Side-chain replacements in an antibody Fv against a bacterial J domain-containing protein

The target is a bacterial J domain-containing protein: MNHINRCYEILGLQPGVTLEQVKQAYRDLTMVWHPDRFSHNPRLQEKAQEELKKINEAYEVLKSSTFSASANTHSSSSASSTDERSDSQKTRQSNSY

The starting Fv, with heavy and light chains each numbered sequentially: VH: QVQLLQGGAGLLKPSETLSLTCAVYGGSVSSFFWSWIRQPPGKGLEWIGEIYQFVSPDYNPSLESRISISVDTSKNQVFLRVRFVTAADTAVYFCSGQRLTYDPLYALDIWGQGTMVTVSS VL: DIVMTQSPLSLPVTPGEPASISCRSSQSLLDSNGYNLLVWYLQKPGQAPHLLIYLASNRASGVPGRFSGSGSGTDFTLKISRVEVEDVGVYYCMQLYGISLTFGQGTKLEIK

Structure prediction before any mutation:
């Protein structure tokens, strides 16, 4: 659970957002940190590679944890797609059914 | 300028494995999100899946159990495999990429010319 | 999956006349920053699709100015101000909001 929350943090997300939002954030960060953008600055290129590795690993972890949950026979909760599991800030995504 | 060259077998029997390649020229395979898309004759476009670098692919759920997408950075190629093909898998298959640069587009902006795959009855 | 519905599916036009194609998604395509993750493609006969519009309204490089995209949320429109003969083909909208990318059914534009 702490590892899962760290993965959300790496992607700049709150825990409980949709997997769609996870992928959108992941895609954005791969563009921001792509090492080719820093080809003239070896120090920044190395930093970008490190950040991209974290971002890739975070997406892999979050995708795997959601896959395990969705493999169970259950009504896929619209709470998962509304992306509020528990939330003191009451961050809610628009309902889309 | 990045160019895509598709290869692979075009005629299959039922239950065989479809294997297609997409060779990348003028750029690195690691600089794109890669998708495979198919189009049955006279029909629309269907997304098969997406891969980026060594991260596990995202697949169309209706096809997921039969599909494998992979990247070989040493050959600068993207691969598609579809197991247990039937006549319903007859289609033109495209590889397509989304560039990850300073001016990236939120789109699949480069496409191969397609490979026609026919599965006999 | 997000369902994309195009209309019309067949669009005969006379060269020089305008054309308009509608695309509706089963859910909003607005991301958290207010961008519509919608793309338009043209597939000319015998070719792969090529990009026309991204982010609902941004014309791709090299696309003639007669093409424009508009709309937000669930309702999107591609317009061609004056159809040219080379514009024939099948037009597709595609969403990039979901984990799965999905296309509309296509709109076949043909010369009367």

All structures and binding outcomes here come from computed predictions, and none is measured.

1. The first candidate combines light Tyr97Phe and Ile99Ala in CDR-L3, and the prediction is that binding is down from the starting design, our initial baseline. Both positions keep their backbone hydrogen bonds, to target Gln24 and Lys23 respectively, but stop packing against those residues. Light Leu96 also loses contact with target Arg27. Thinner packing along this target helix may explain the drop, though neither replacement is tested alone. Both are discarded.

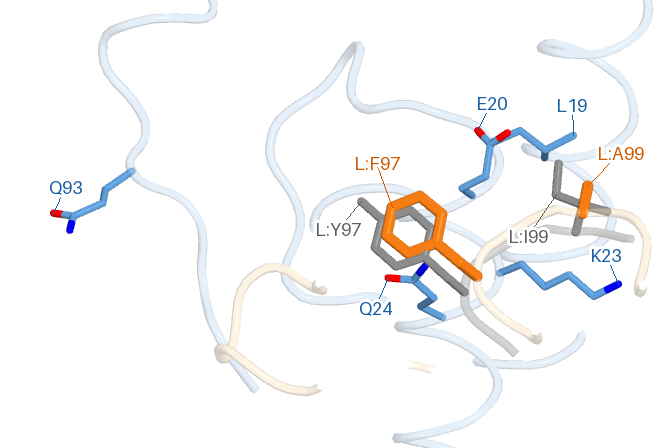
Light Tyr97Phe and Ile99Ala near target Leu19, Glu20, Lys23 and Gln24, with old side chains gray, new ones orange and target residues blue. Only one of the repeated predictions is pictured each time, with dashes for its possible hydrogen bonds; only those that persist from model to model count as bonds in the text.

2. For the binder carrying heavy Asp58Asn and Leu100Lys, predicted association is strongly disfavored relative to the baseline. In CDR-H2, Asp58 forms salt bridges with target Lys23 and Lys63 and a hydrogen bond with target Tyr59. In CDR-H3, Leu100 rests against target Met31 and His34. The candidate cannot be placed reliably on the target, so we can only infer a cause: it removes a negative charge between two lysines and adds a positive one beside a methionine. The baseline stands.

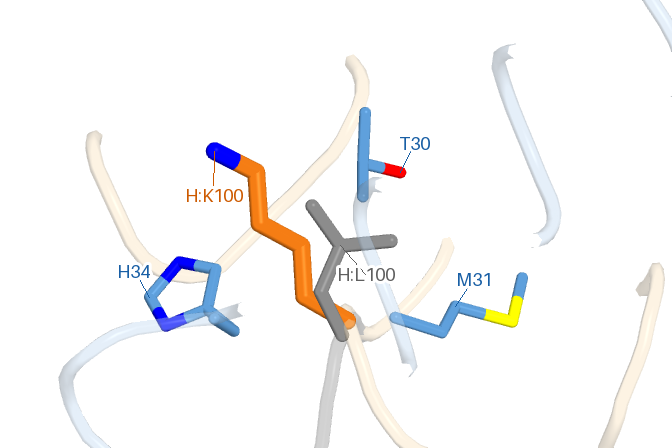
Heavy Leu100Lys, laid onto the baseline pose, with target Thr30, Met31 and His34.

3. Light Leu96Gln with Tyr97Trp is predicted to be roughly neutral for binding. Light Gln96 only grazes target Arg27, where leucine packs. Light Trp97 retains the packing on target Glu20 and the backbone hydrogen bond to target Gln24, but no longer packs against the latter. Similar losses occur in the first candidate, which makes light Ile99Ala the likelier culprit there. Neither replacement is kept.

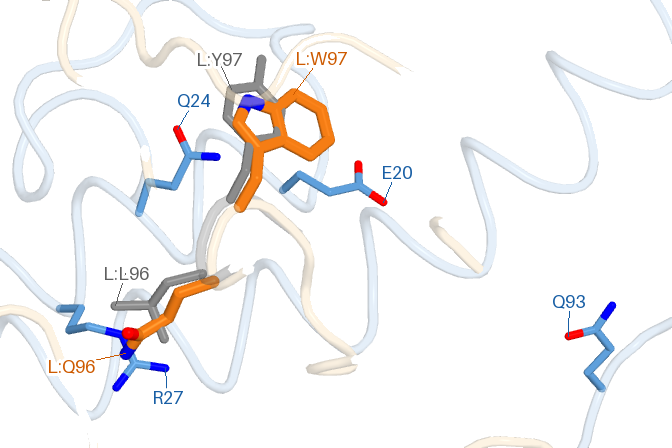
Light Leu96Gln and Tyr97Trp beside target Glu20, Gln24 and Arg27.

4. The variant with heavy Leu100Asn and Tyr102Ile is expected to bind about as well as the baseline. Heavy Asn100 still lies against target Met31 and His34, and adds packing and a hydrogen bond with target Thr30. Heavy position 102 makes no steady contact either way. The pose shifts, and light Leu96 leaves target Arg27. A neutral polar side chain thus seems acceptable at heavy position 100, but the pair is not carried forward.

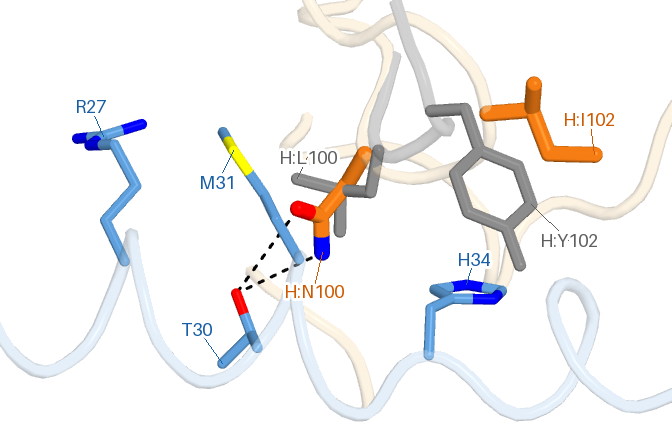
Heavy Leu100Asn and Tyr102Ile near target Thr30, Met31 and His34, with the old binder laid onto the new pose.

5. Predicted affinity after heavy Asp58Ser alone is greatly reduced. No dependable pose emerges, but serine is short and uncharged and cannot reproduce the aspartate's salt bridges to target Lys23 and Lys63. This single replacement isolates the importance of the position. It also suggests that losing the charge could have been enough to sink the second candidate. The aspartate stays.

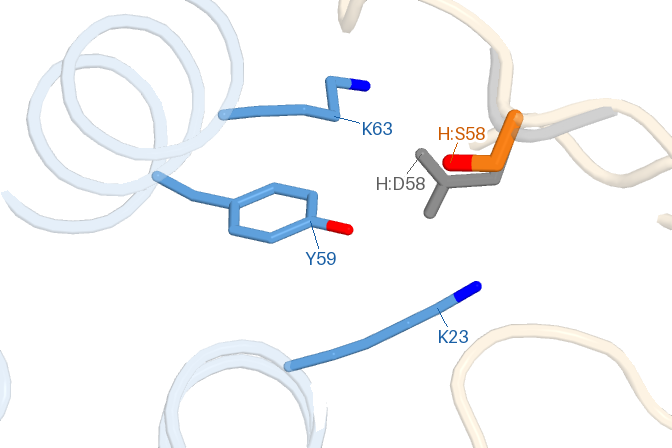
Heavy Asp58Ser, laid onto the baseline pose, with target Lys23, Tyr59 and Lys63.

6. Here is the computed call for heavy Phe54Tyr with Thr101Val: binding is up. In CDR-H3, Thr101 merely brushes target Arg37, whereas valine packs against target His34 and Asp36 in a shifted pose. Valine has threonine's branched shape with a methyl in place of the hydroxyl, which may help it settle there. Position 54, in CDR-H2, has no steady contact before or after, although an indirect contribution remains possible. Both replacements enter the baseline.

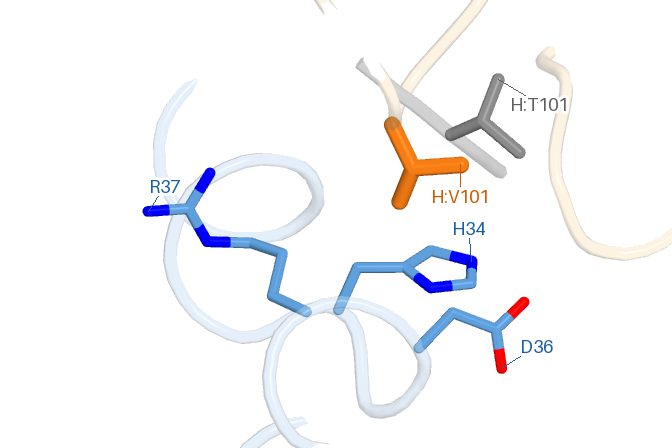
Heavy Thr101Val beside target His34, Asp36 and Arg37.

7. With heavy Val55Ile and Asp58Trp, modelled association is strongly disfavored relative to the new baseline. Val55, in CDR-H2, sits against target Asn56 and Tyr59, and isoleucine needs a little more room. Tryptophan puts a bulky neutral ring where the aspartate pairs with two target lysines. There is no trustworthy pose to inspect, but the serine result points to the lost aspartate as a sufficient cause. Both replacements are dropped.

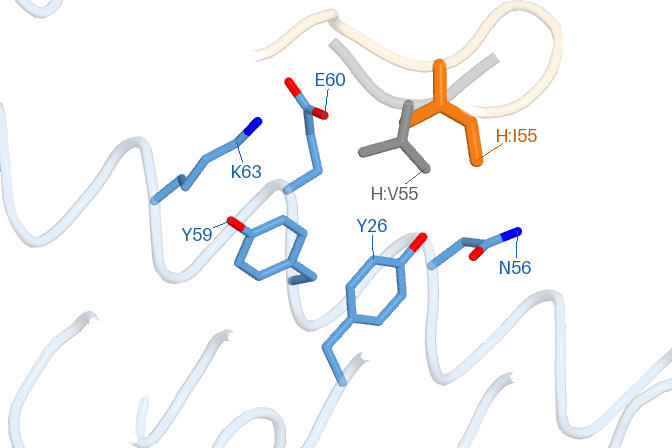
Heavy Val55Ile, laid onto the baseline pose, with target Tyr26, Asn56, Tyr59 and Glu60.

8. Heavy Tyr52Phe with Pro57Trp, both in CDR-H2, is predicted to be highly detrimental to binding. In the baseline, heavy Tyr52 packs against target Thr30 and Leu52, while heavy Pro57 just reaches target Lys63. The candidate's placement is uncertain. Exchanging a rigid proline for a large ring could distort the loop beside heavy Asp58, but the missing tyrosine hydroxyl may matter too. The baseline is unchanged.

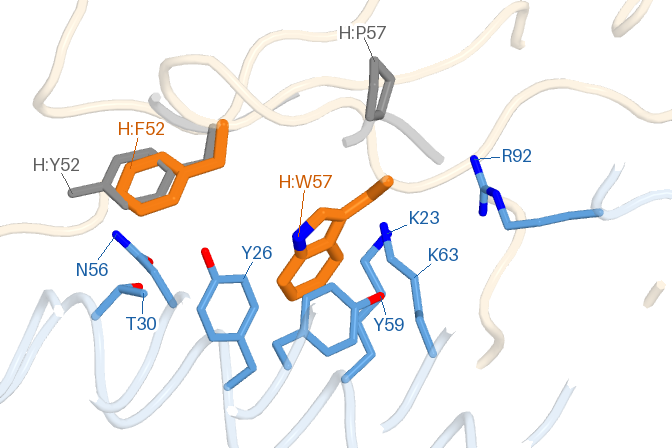
Heavy Tyr52Phe and Pro57Trp, laid onto the baseline pose, with target Tyr26, Thr30, Tyr59 and Lys63.

9. The variant with heavy Phe33Asn and light Ile99Lys is expected to bind far less tightly than the baseline. Phe33, in CDR-H1, lays its ring against target Tyr26, Arg27 and Thr30, and light Ile99 covers target Leu19 and Lys23. Both hydrophobic side chains become polar, and the new lysine could repel target Lys23. Without a reliable pose, these remain inferences, and either change could be responsible. Neither is retained.

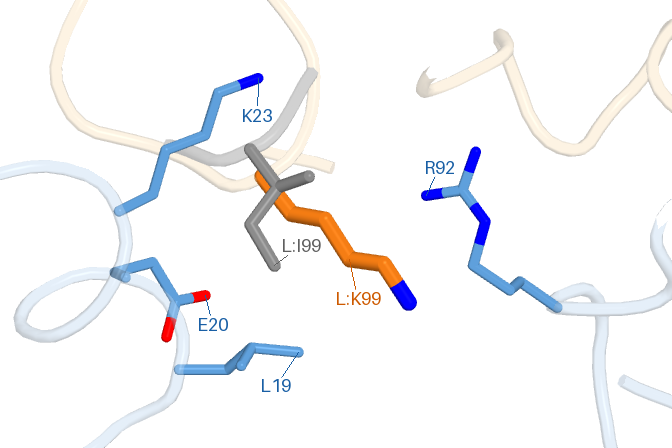
Light Ile99Lys, laid onto the baseline pose, with target Leu19, Glu20, Lys23 and Arg92.

10. Computed affinity after heavy Asp58Glu and light Ile99Arg is sharply reduced. Glutamate preserves the charge that pairs with target Lys23 and Lys63, but its extra methylene may spoil the geometry. Arginine brings a positive charge to the spot where isoleucine meets target Leu19 and Lys23. No convincing pose is found, and the pairing leaves open whether glutamate alone would be tolerated. The candidate is set aside.

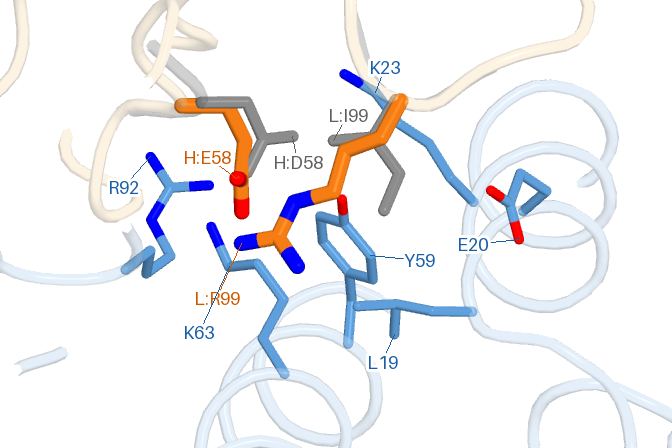
Heavy Asp58Glu and light Ile99Arg, laid onto the baseline pose, with target Leu19, Lys23, Tyr59 and Lys63.

11. For light Leu37Ala with Tyr97Ser, the predicted call is that binding is down. Leu37, in CDR-L1, leans on target Gln24, while alanine makes no steady contact. Light Ser97 only skims target Glu20 and Gln24, giving up the tyrosine's packing and backbone hydrogen bond, and the pose shifts. Shrinking both side chains probably leaves this patch poorly covered, so the larger residues stay.

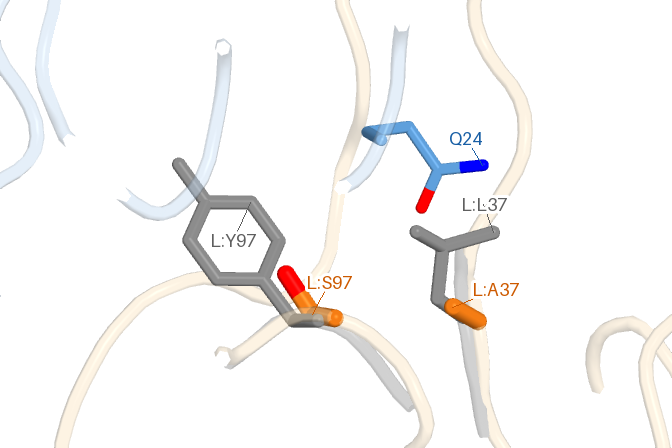
Light Leu37Ala and Tyr97Ser near target Gln24, with the old binder laid onto the new pose.

12. For the binder carrying heavy Tyr102Lys and light Ser32Arg, predicted association is favored over the baseline. Heavy Tyr102 by now grazes target Asp36, while lysine has no steady partner. In CDR-L1, Arg32 lightly touches target Leu11, Gly12, Leu13 and Ala25, where serine makes no lasting contact. The pose shifts: heavy Leu100 and Val101 gain backbone hydrogen bonds to target Arg37, and the valine also packs against it. The benefit may therefore be largely indirect, and it cannot be assigned to either replacement. Both join the baseline.

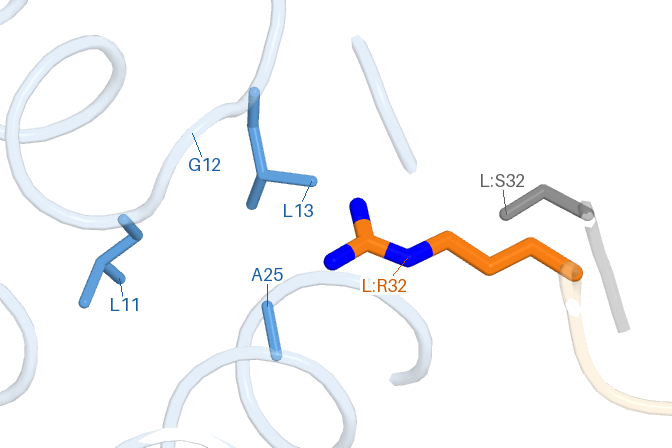
Light Ser32Arg beside target Leu11, Gly12, Leu13 and Ala25.

13. Heavy Pro57Val with Asp58Leu is modelled as severely detrimental relative to this baseline. Leucine resembles aspartate in shape but offers neither the salt bridges to target Lys23 and Lys63 nor a side-chain hydrogen bond to target Tyr59. Losing the proline, which scarcely meets target Lys63, may also loosen the loop. The complex has no well-defined pose, and both replacements are rejected.

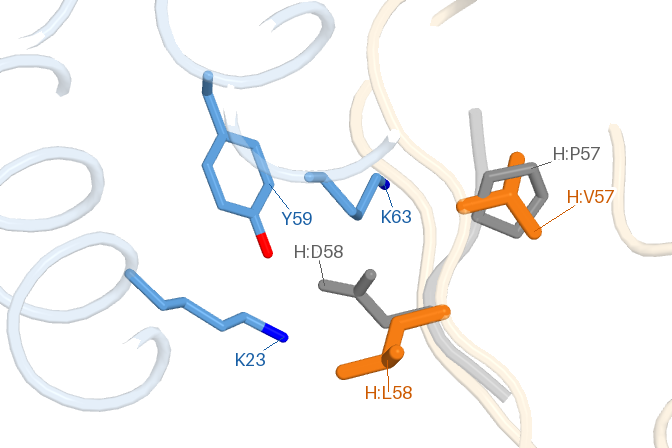
Heavy Pro57Val and Asp58Leu, laid onto the baseline pose, with target Lys23, Tyr59 and Lys63.

14. The variant with heavy Phe33Met and Gln98Leu is predicted to bind much less tightly than the baseline. Methionine still packs against target Tyr26, Arg27 and Thr30. In CDR-H3, Leu98 presses on target Arg27, which the glutamine only brushes in this baseline. However, the pose shifts, and although heavy Pro104 gains contact with target Met31, heavy Leu100 and Val101 lose their hold on target Arg37. That loss plausibly outweighs the added packing, a reason to look beyond the replaced residues. Neither change is kept.

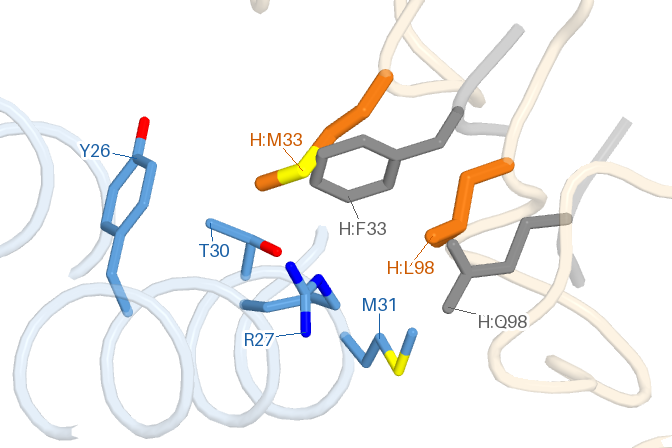
Heavy Phe33Met and Gln98Leu beside target Tyr26, Arg27, Thr30 and Met31.

15. Predicted affinity after light Tyr35Asn is improved. Neither side chain at this CDR-L1 position makes steady contact with the target, so the contacts do not explain the gain. As the only replacement in the candidate, it does earn the credit, and it is carried forward.

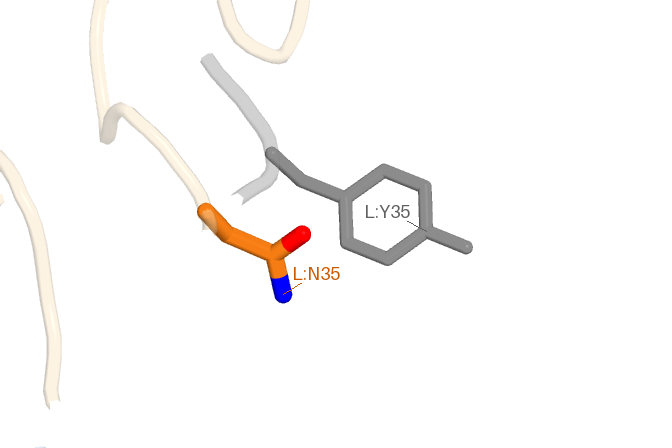
Light Tyr35Asn, with no target residue close enough to be drawn.

The best design overall carries heavy Phe54Tyr, Thr101Val and Tyr102Lys with light Ser32Arg and Tyr35Asn. Its interface is modelled with confidence, and it is predicted to bind far better than the starting Fv.

Its sequence is: VH: QVQLLQGGAGLLKPSETLSLTCAVYGGSVSSFFWSWIRQPPGKGLEWIGEIYQYVSPDYNPSLESRISISVDTSKNQVFLRVRFVTAADTAVYFCSGQRLVKDPLYALDIWGQGTMVTVSS VL: DIVMTQSPLSLPVTPGEPASISCRSSQSLLDRNGNNLLVWYLQKPGQAPHLLIYLASNRASGVPGRFSGSGSGTDFTLKISRVEVEDVGVYYCMQLYGISLTFGQGTKLEIK

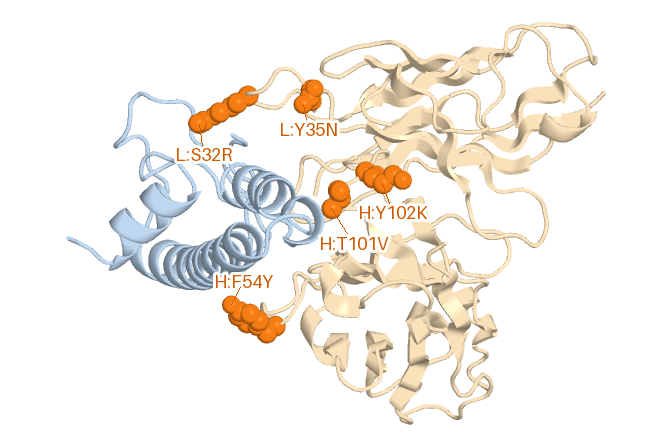
The whole final complex, with the target pale blue, the binder pale orange and side chains that differ from the start as orange spheres.

Above all, the predictions favor aspartate at heavy position 58, bridging target Lys23 and Lys63 and hydrogen bonding to target Tyr59. Every candidate that replaces it fares far worse, although only serine is tested alone. Around it, heavy Glu50, Gln53 and Ser56 make polar contacts with target Lys23, Asn56, Glu60 and Lys63, but no replacement probes them.

Paired replacements suggest keeping an aromatic ring at heavy position 33 against target Tyr26, Arg27 and Thr30, and a branched hydrophobic residue at light position 99 against target Leu19 and Lys23. Target Glu20 and Gln24 appear well served by a large aromatic at light position 97, with light Leu37 alongside. In CDR-H3, the favored arrangement has Val101 against target His34 and Arg37, with backbone hydrogen bonds from heavy positions 100 and 101 to that arginine.

The predictions argue against positive charge at light position 99, shrinking the light-chain packing residues, changing heavy Tyr52 and Pro57 together, and pulling CDR-H3 away from target Arg37. They favor preserving the central contacts and varying the rim, since every gain comes from replacing residues that had little or no contact with the target.